# Fitting a nanobody to a LuxR-related regulator

A tyrosine sits on one of the target's strands, just before a long loop that mixes phenylalanines, aspartates and small residues. Strands and loop together form the site studied here. The target is a LuxR C-terminal-related transcriptional regulator from Methylicorpusculum, possibly just one domain of it, and the binder is a 112-residue nanobody. Nothing here is measured: structures and binding effects are all computational predictions.

Target sequence: MSSSCLNLLLLSYGHDPFEGYDGLQRHDFEIQRYRLTPDFTCGADFSAFNLVGLDGLMPSESILELLQTQQKTETSKFIIFNLQENIQNAVNYLQAGARGILTGKHEQQEVADIFQAVHQGAIYIDNDVAQKLAMRHIKKILEPFDTLSSREFDVFCLIAEDFPITYIANQLTISLKTVFNCQTAIRRKLNVQHNEQFKLIAKNNGLI

Starting nanobody: EVQLVESGGGLVQAGGSLRLSCVASGIDVEESIMAWYRQPPGNERDWVATIIGDKTSYADSVKGRFTVSRDNAKNTLYLQMNSLEPEDTATYYCWDQLKSIWGQGTLVTVSS

A model of the two together, with the target as the first chain:
Amino acid sequence: MSSSCLNLLLLSYGHDPFEGYDGLQRHDFEIQRYRLTPDFTCGADFSAFNLVGLDGLMPSESILELLQTQQKTETSKFIIFNLQENIQNAVNYLQAGARGILTGKHEQQEVADIFQAVHQGAIYIDNDVAQKLAMRHIKKILEPFDTLSSREFDVFCLIAEDFPITYIANQLTISLKTVFNCQTAIRRKLNVQHNEQFKLIAKNNGLI
Amino acid sequence: EVQLVESGGGLVQAGGSLRLSCVASGIDVEESIMAWYRQPPGNERDWVATIIGDKTSYADSVKGRFTVSRDNAKNTLYLQMNSLEPEDTATYYCWDQLKSIWGQGTLVTVSS
């Protein structure tokens, strides 16, 4: 079969890390780029594009809403670029249907290979994010977190990253009462009195 | 100031056709993500069509009957509606997704 050009849409919120990447790979991609503003809202259908790149600098709730809305059609593959320091966002985006997670700079040919692989059904995660996710899982089974249930550990990590309680309940698909019960259990098991101590414990153990 | 002004709505019999226009000022429609939505009486706004660059997409309920296009020289977005059905009765809105700006709407009524 002859090679087909992929329709790529790139939506940047700040700096476009792919600026100037067209020159070597333009026959592989037909690229359209838009710079988003704070007024941007999810609502458009992107099904005309094989791949859609979303800037991780966008508010996470906007990214999640867009991914969840577009997941129903399943016609486009979504890649998050410029993902910043919050690895829980990487988990949430993957769960919502994103198939690529990029954080740093990549050479132009590497970007082209990543996008092709995602189009063909791969899940791609930059090594630094993949290592952090693996490390988070490993640390869950080690002291002091080995006494926490999986649910309690997820709640702990989200509180340590300063997410609001209502966000935590929604993201883990549990009630507010369950979040409060988890907080009480976490404090008891980690021998602390206040949720503010969660962030310090997480930092001292390399979770954040 | 950014404004979107729809026109071309009206009363039409089932099977008929209408062309809606959305004239933009304060933005270039070529440089934006533009869409049409409709709000049937007593219901929420439903997505109809999107145009991004030279690519278009449509809701299943309108595929093959509606065509979105634009005239960059006139800074105008169009929606050509053919084979209209009573269920197409709605207020139709032009939407600039990058600026989050809605037009005022134009009413389309399709009689049986």

Numbering runs sequentially along each chain, without an antibody scheme. At the start, the binder's CDR1 and CDR2 meet that tyrosine, Tyr34, while CDR3 and parts of the framework lie along the target's loop. Each step edits the best design so far, called the parent.

## 1. T56N

The binder's Thr56, in CDR2, only grazes the target's Ala48. Does T56N make a better binder in the prediction?

No, it is about the same. Asn56 is just as marginal a neighbor of Ala48, so exchanging these small polar side chains probably matters little. The parent stays.

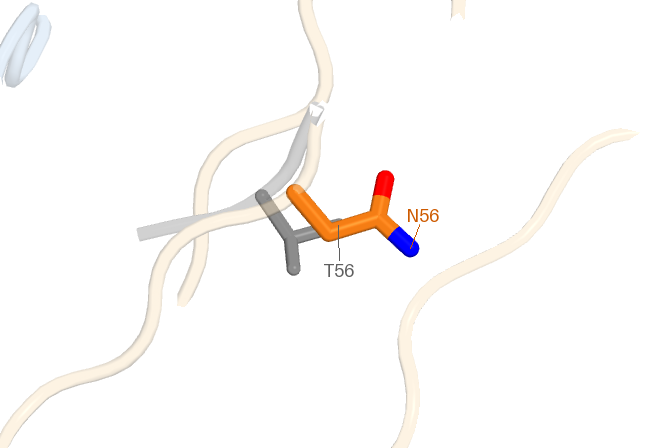
T56N is shown with the old side chain gray and the new one orange; target residues, blue in these close-ups, are too distant to be drawn here. Only one of the repeated predictions is pictured each time, with dashes for its possible hydrogen bonds; the description keeps to bonds found in a majority of the models.

## 2. T50N

The binder's Thr50, also in CDR2, lightly brushes the target's Ala44 and Asp45. Is the T50N variant predicted to gain or lose affinity?

It gains a great deal. Asn50 settles against both residues and hydrogen-bonds to the backbone of Asp45, which the binder's Ser57 now touches too. The amide reaches farther than threonine's hydroxyl, and seems to bridge the gap to the loop with little added bulk. T50N is carried forward.

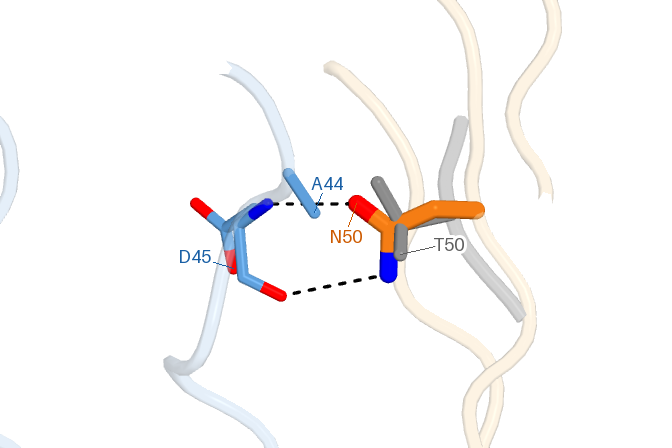
T50N is shown beside the target's Ala44 and Asp45.

## 3. L98V

In CDR3, the binder's Leu98 rests against the target's Tyr34 and Phe40, and its backbone hydrogen-bonds to Thr37. Is the L98V variant expected to outperform the parent?

No, they perform alike. Val98 keeps the hydrogen bond but exchanges the aromatic rings for the target's Leu36. The binder's Lys99 gains contact with Thr37, while its Gln97 lets go of Thr41. These shifts may simply cancel, and the parent stays.

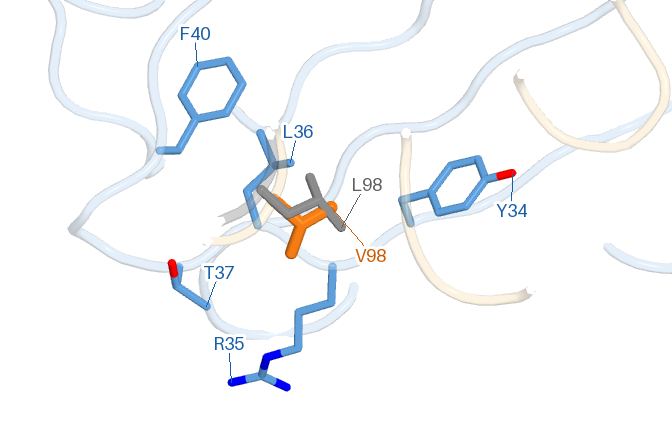
L98V is shown with the target's Tyr34, Leu36, Thr37 and Phe40.

## 4. I33T

The binder's Ile33, in CDR1, leans on the target's Tyr34. Does I33T improve modelled binding?

No, it makes it far worse, and the variant cannot be placed on the target with confidence. Threonine is branched like isoleucine but smaller and polar, so it probably offers the ring a poorer nonpolar surface. Ile33 stays.

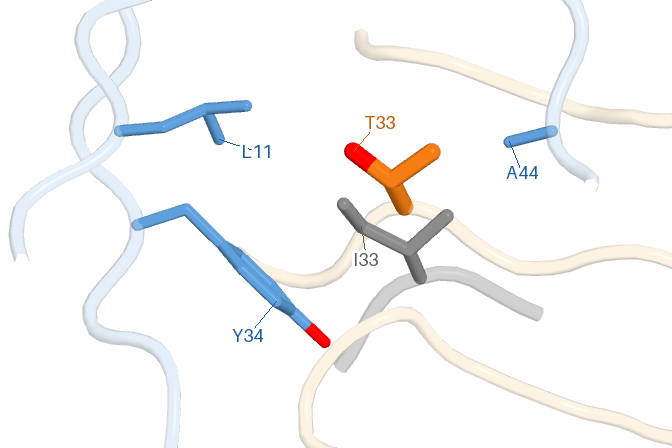
I33T is shown with the target's Leu11, Tyr34 and Ala44.

## 5. N50R

The binder's Asn50 lies against the target's Ala44 and Asp45 and bonds to the latter's backbone. Does the N50R variant gain or lose computed affinity?

It loses heavily, and no reliable binding pose emerges. Arginine could in principle pair with the aspartate's negative charge, but it is likely too long for a space that asparagine already spans. The edit is dropped.

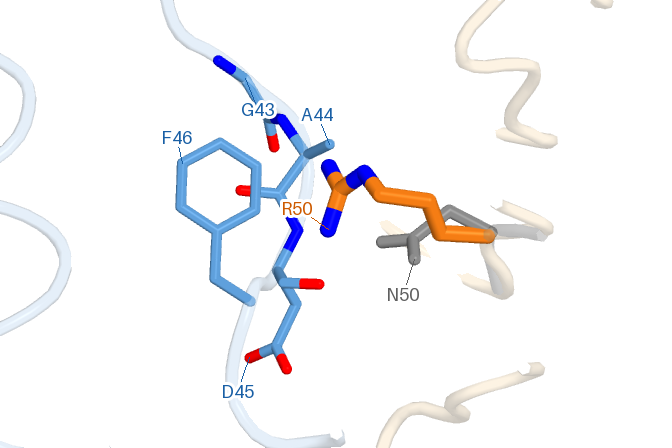
N50R is laid onto the parent's pose, beside target residues Gly43 to Phe46.

## 6. L98I

The binder's Leu98 still meets the target's Tyr34 and Phe40, with a backbone hydrogen bond to Thr37. Is the L98I variant predicted to outperform the parent?

Yes, it does. Ile98 contacts Tyr34, Leu36 and Thr37, keeps the Thr37 bond, and replaces packing against Phe40 with a hydrogen bond between their backbones. Valine also branches next to the backbone and brought no gain, so isoleucine's advantage probably comes from combining that shape with enough length to reach Tyr34. L98I joins the parent.

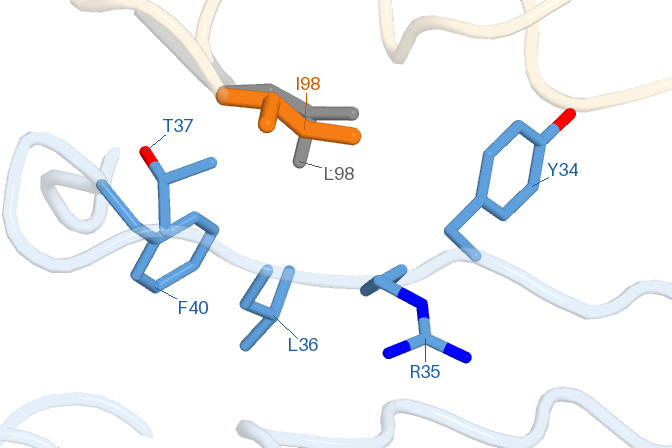
L98I is shown with the target's Tyr34, Leu36, Thr37 and Phe40.

## 7. S100G

The binder's Ser100, in CDR3, sits against the target's Asp39. Does S100G make a better binder, as computed?

No, it is little different. Gly100 only skims Asp39, Phe40 and Thr41. The binder's Trp95 picks up the target's Cys42, while its Gln97 loses packing against Gly43. The serine side chain apparently contributes little, and the parent stays.

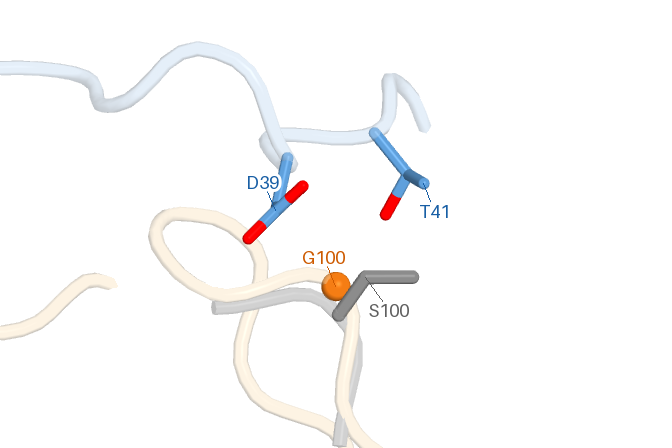
S100G is shown beside the target's Asp39 and Thr41.

## 8. N50H

The binder's Asn50 touches the target's Ala44 and hydrogen-bonds to the Asp45 backbone. Should the N50H variant be expected to gain or lose affinity?

It loses a lot, although His50 reproduces asparagine's contacts. The losses appear nearby, at the target's Gly43, which gives up its backbone hydrogen bond with the binder's Tyr37 and its packing with Gln97. The bulkier ring may nudge the loop out of place. Asn50 stays.

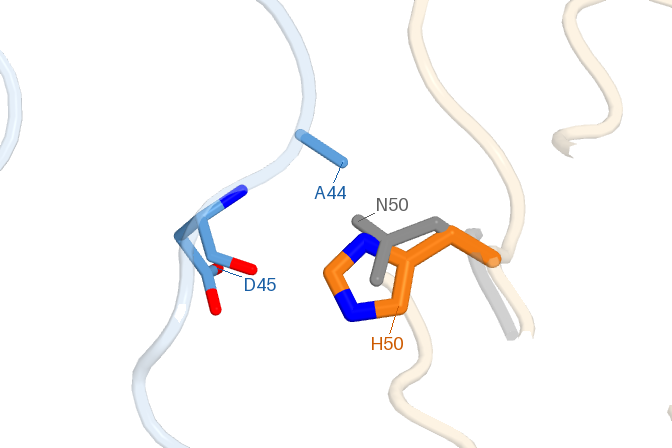
N50H is shown beside the target's Ala44 and Asp45.

## 9. S57T+Q97A+K99H+S100N

In CDR2, the binder's Ser57 touches the target's Asp45. In CDR3, Gln97 lies along the target's Phe40, Thr41, Gly43 and Ala44, hydrogen-bonding to the backbone of all but Phe40. The binder's Lys99 grazes Asp39, and Ser100 rests against it. Does the S57T+Q97A+K99H+S100N variant outperform the parent in the model?

Yes, it outperforms. Thr57 hydrogen-bonds to Asp45 and also reaches Ala48. Ala97 retains only the backbone bond with Thr41, while the binder's Trp95 gains contact with Ala44. His99 stays at the fringe, near Thr37 and Asp39. Asn100 touches Asp39 and hydrogen-bonds to Thr41. The new polar contacts may outweigh those lost with glutamine, but no single edit can be credited. All four are carried forward.

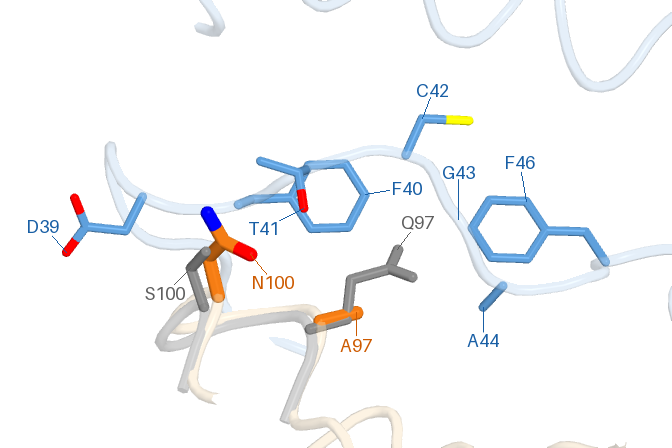
Q97A and S100N are shown with the target's Asp39 to Ala44 and Phe46.

## 10. S32I

The binder's Ser32, in CDR1, makes only glancing contact with the target's Tyr34. Does S32I improve predicted binding?

No, it is much the same. Ile32 engages the ring no more closely, and the binder's Asn100 loses its packing against the target's Asp39. This position seems poorly placed to use extra nonpolar bulk, and the parent stays.

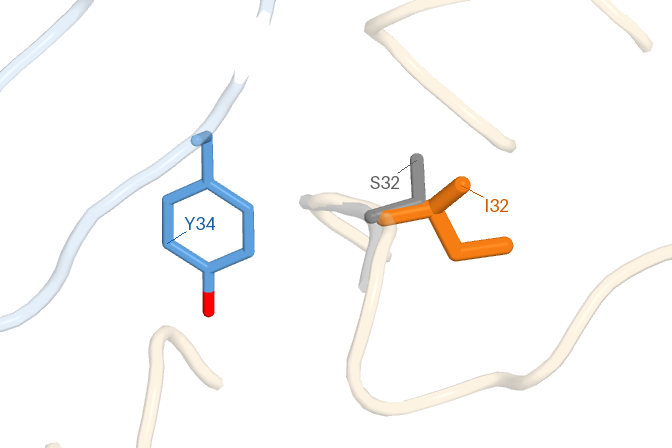
S32I is shown beside the target's Tyr34.

## 11. N50P

The binder's Asn50 continues to hold the target's Ala44 and Asp45. Does the N50P variant gain or lose modelled affinity?

It loses sharply, and the prediction settles on no trustworthy complex. Proline cannot donate a hydrogen bond to the Asp45 backbone, and its ring may also distort the binder's strand. The edit is dropped.

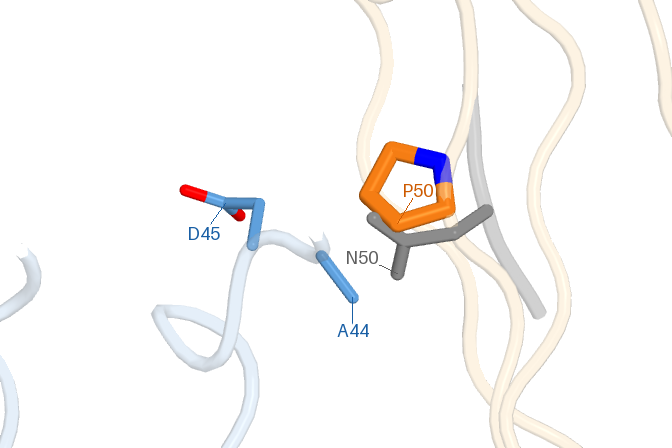
N50P is laid onto the parent's pose, beside the target's Ala44 and Asp45.

## 12. S32T

The binder's Ser32 remains at the margin of the target's Tyr34. Is the S32T variant computed to outperform the parent?

No, they perform alike. Thr32 also just skims the ring. With serine, isoleucine and threonine all similar, this side chain probably has little part in binding. Ser32 stays.

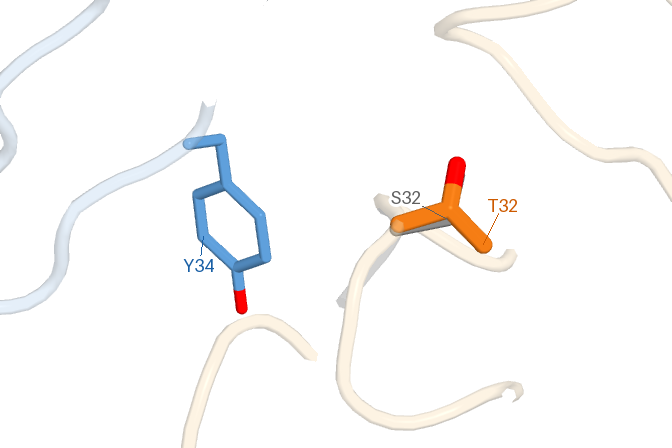
S32T is shown beside the target's Tyr34.

## 13. E30S

The binder's own Glu30, in CDR1, has only faint contact with the target's Tyr34. Does E30S make a better binder in the prediction?

No, it is about equal. Ser30 is just as peripheral, which suggests that neither the length nor the charge of glutamate matters much here. The parent stays.

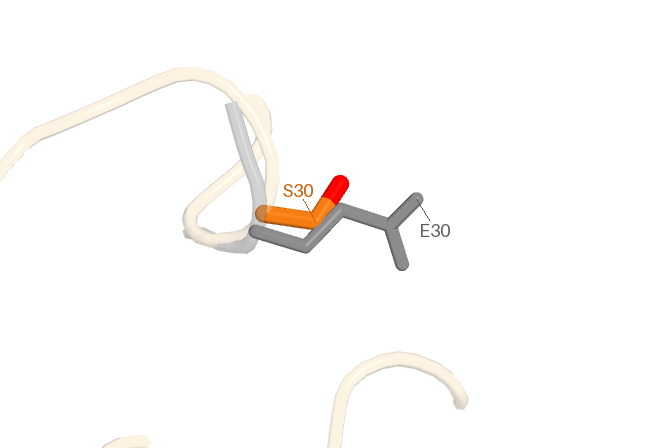
E30S is shown with no target residue near enough to be drawn.

## 14. I52L

The binder's Ile52, in CDR2, nestles among the target's Tyr34, Phe46 and Phe49. Is the I52L variant expected to gain or lose affinity?

It loses a great deal. Leu52 keeps the phenylalanines but no longer meets Tyr34. Leucine has the same size and a different branch point, so this aromatic cluster appears to select for shape as well as hydrophobicity. Ile52 stays.

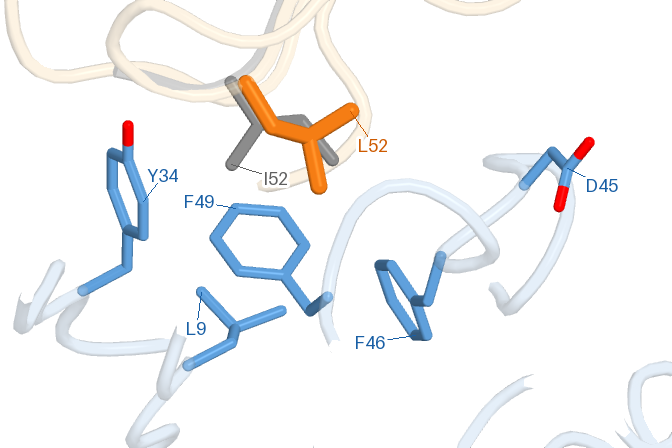
I52L is shown with the target's Leu9, Tyr34, Asp45, Phe46 and Phe49.

## 15. G53I

The backbone of the binder's Gly53, in CDR2, hydrogen-bonds to the target's Tyr34. Does the G53I variant outperform the parent in modelled binding?

No, it underperforms by a wide margin. Ile53 touches the target's Gln32, but the Tyr34 bond is gone, and the binder's Ile98 loses its packing against Leu36 and Thr37. The binder's Asp54 moves away from the like-charged Glu30 of the target, evidently too little relief to compensate. Having no side chain probably lets glycine approach the strand closely, and Gly53 stays.

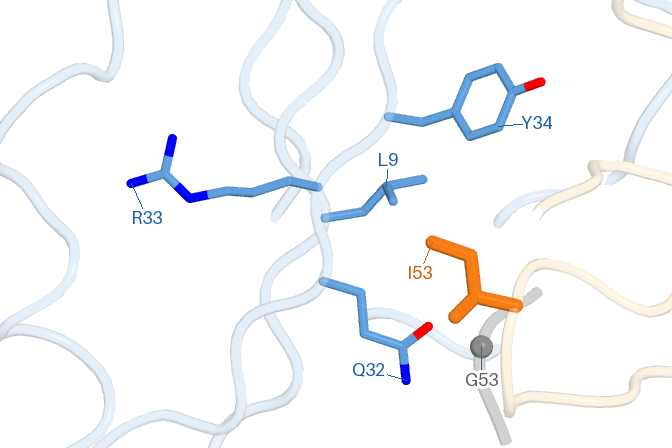
G53I is shown with the target's Leu9, Gln32, Arg33 and Tyr34.

## 16. N50T+A97E+I98L+N100S

The binder's Asn50 bonds to the target's Asp45 backbone, and Ala97 and Asn100 both bond to Thr41. Its Ile98 lies against Tyr34 and Leu36, with backbone bonds to Thr37 and Phe40. Does N50T+A97E+I98L+N100S make a better binder, as computed?

No, a far worse one. Thr50 loses the Asp45 bond, and Leu98 gives up Leu36 and the Phe40 backbone bond, though it rests against Phe40 again. Glu97 hydrogen-bonds to the backbone from Cys42 to Ala44, and Ser100 bonds to Asp39 and Thr41, but the binder's Trp95 loses Thr41, Gly43 and Ala44.

Undoing the gains of steps 2 and 6 is a plausible cause, and a charged glutamate against backbone may add a cost, but the effects cannot be separated. The parent stays.

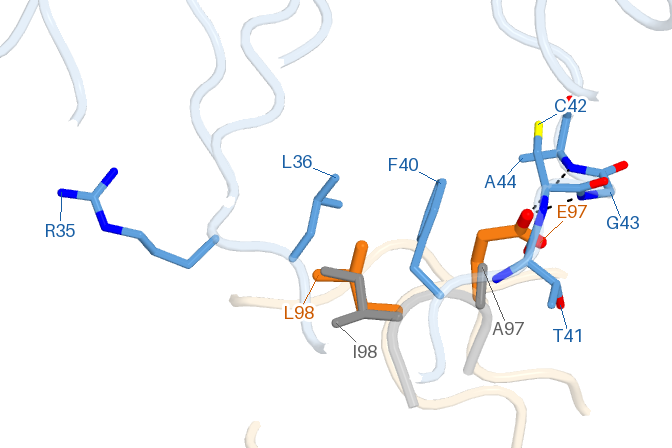
I98L and A97E are shown with the target's Arg35, Leu36 and Phe40 to Ala44.

## What this target wants from a binder

The best design comes from step 9 and carries T50N+S57T+Q97A+L98I+K99H+S100N. It is predicted to bind far better than the starting nanobody, with a confidently modelled interface.

Final nanobody: EVQLVESGGGLVQAGGSLRLSCVASGIDVEESIMAWYRQPPGNERDWVANIIGDKTTYADSVKGRFTVSRDNAKNTLYLQMNSLEPEDTATYYCWDAIHNIWGQGTLVTVSS

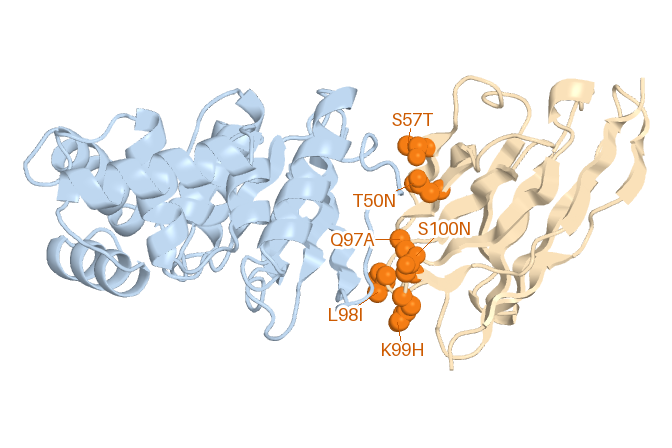
The final complex shows the target in pale blue and the binder in pale orange, with side chains that differ from the start as orange spheres.

Around the target's Tyr34, the predictions favor closely fitted nonpolar side chains: isoleucine at binder positions 33, 52 and 98. They also favor glycine at 53, whose backbone bonds to that tyrosine.

Along the target's loop, they favor compact, neutral polar groups, above all the binder's Asn50 against the Asp45 backbone. Thr57, Ala97, His99 and Asn100 are supported only as a set. The binder's Tyr37, Trp47 and Trp95 also line the loop, and its Lys55 forms a salt bridge with the target's Glu30, though none of these is tested by an edit. Binder positions 30, 32 and 56 appear indifferent to the changes tried.

The predictions argue against threonine, proline or bulky side chains at 50, threonine at 33, leucine at 52 and bulk at 53. They also caution against judging an edit by its own contacts alone, since a side chain can make convincing hydrogen bonds while its neighbors lose their hold.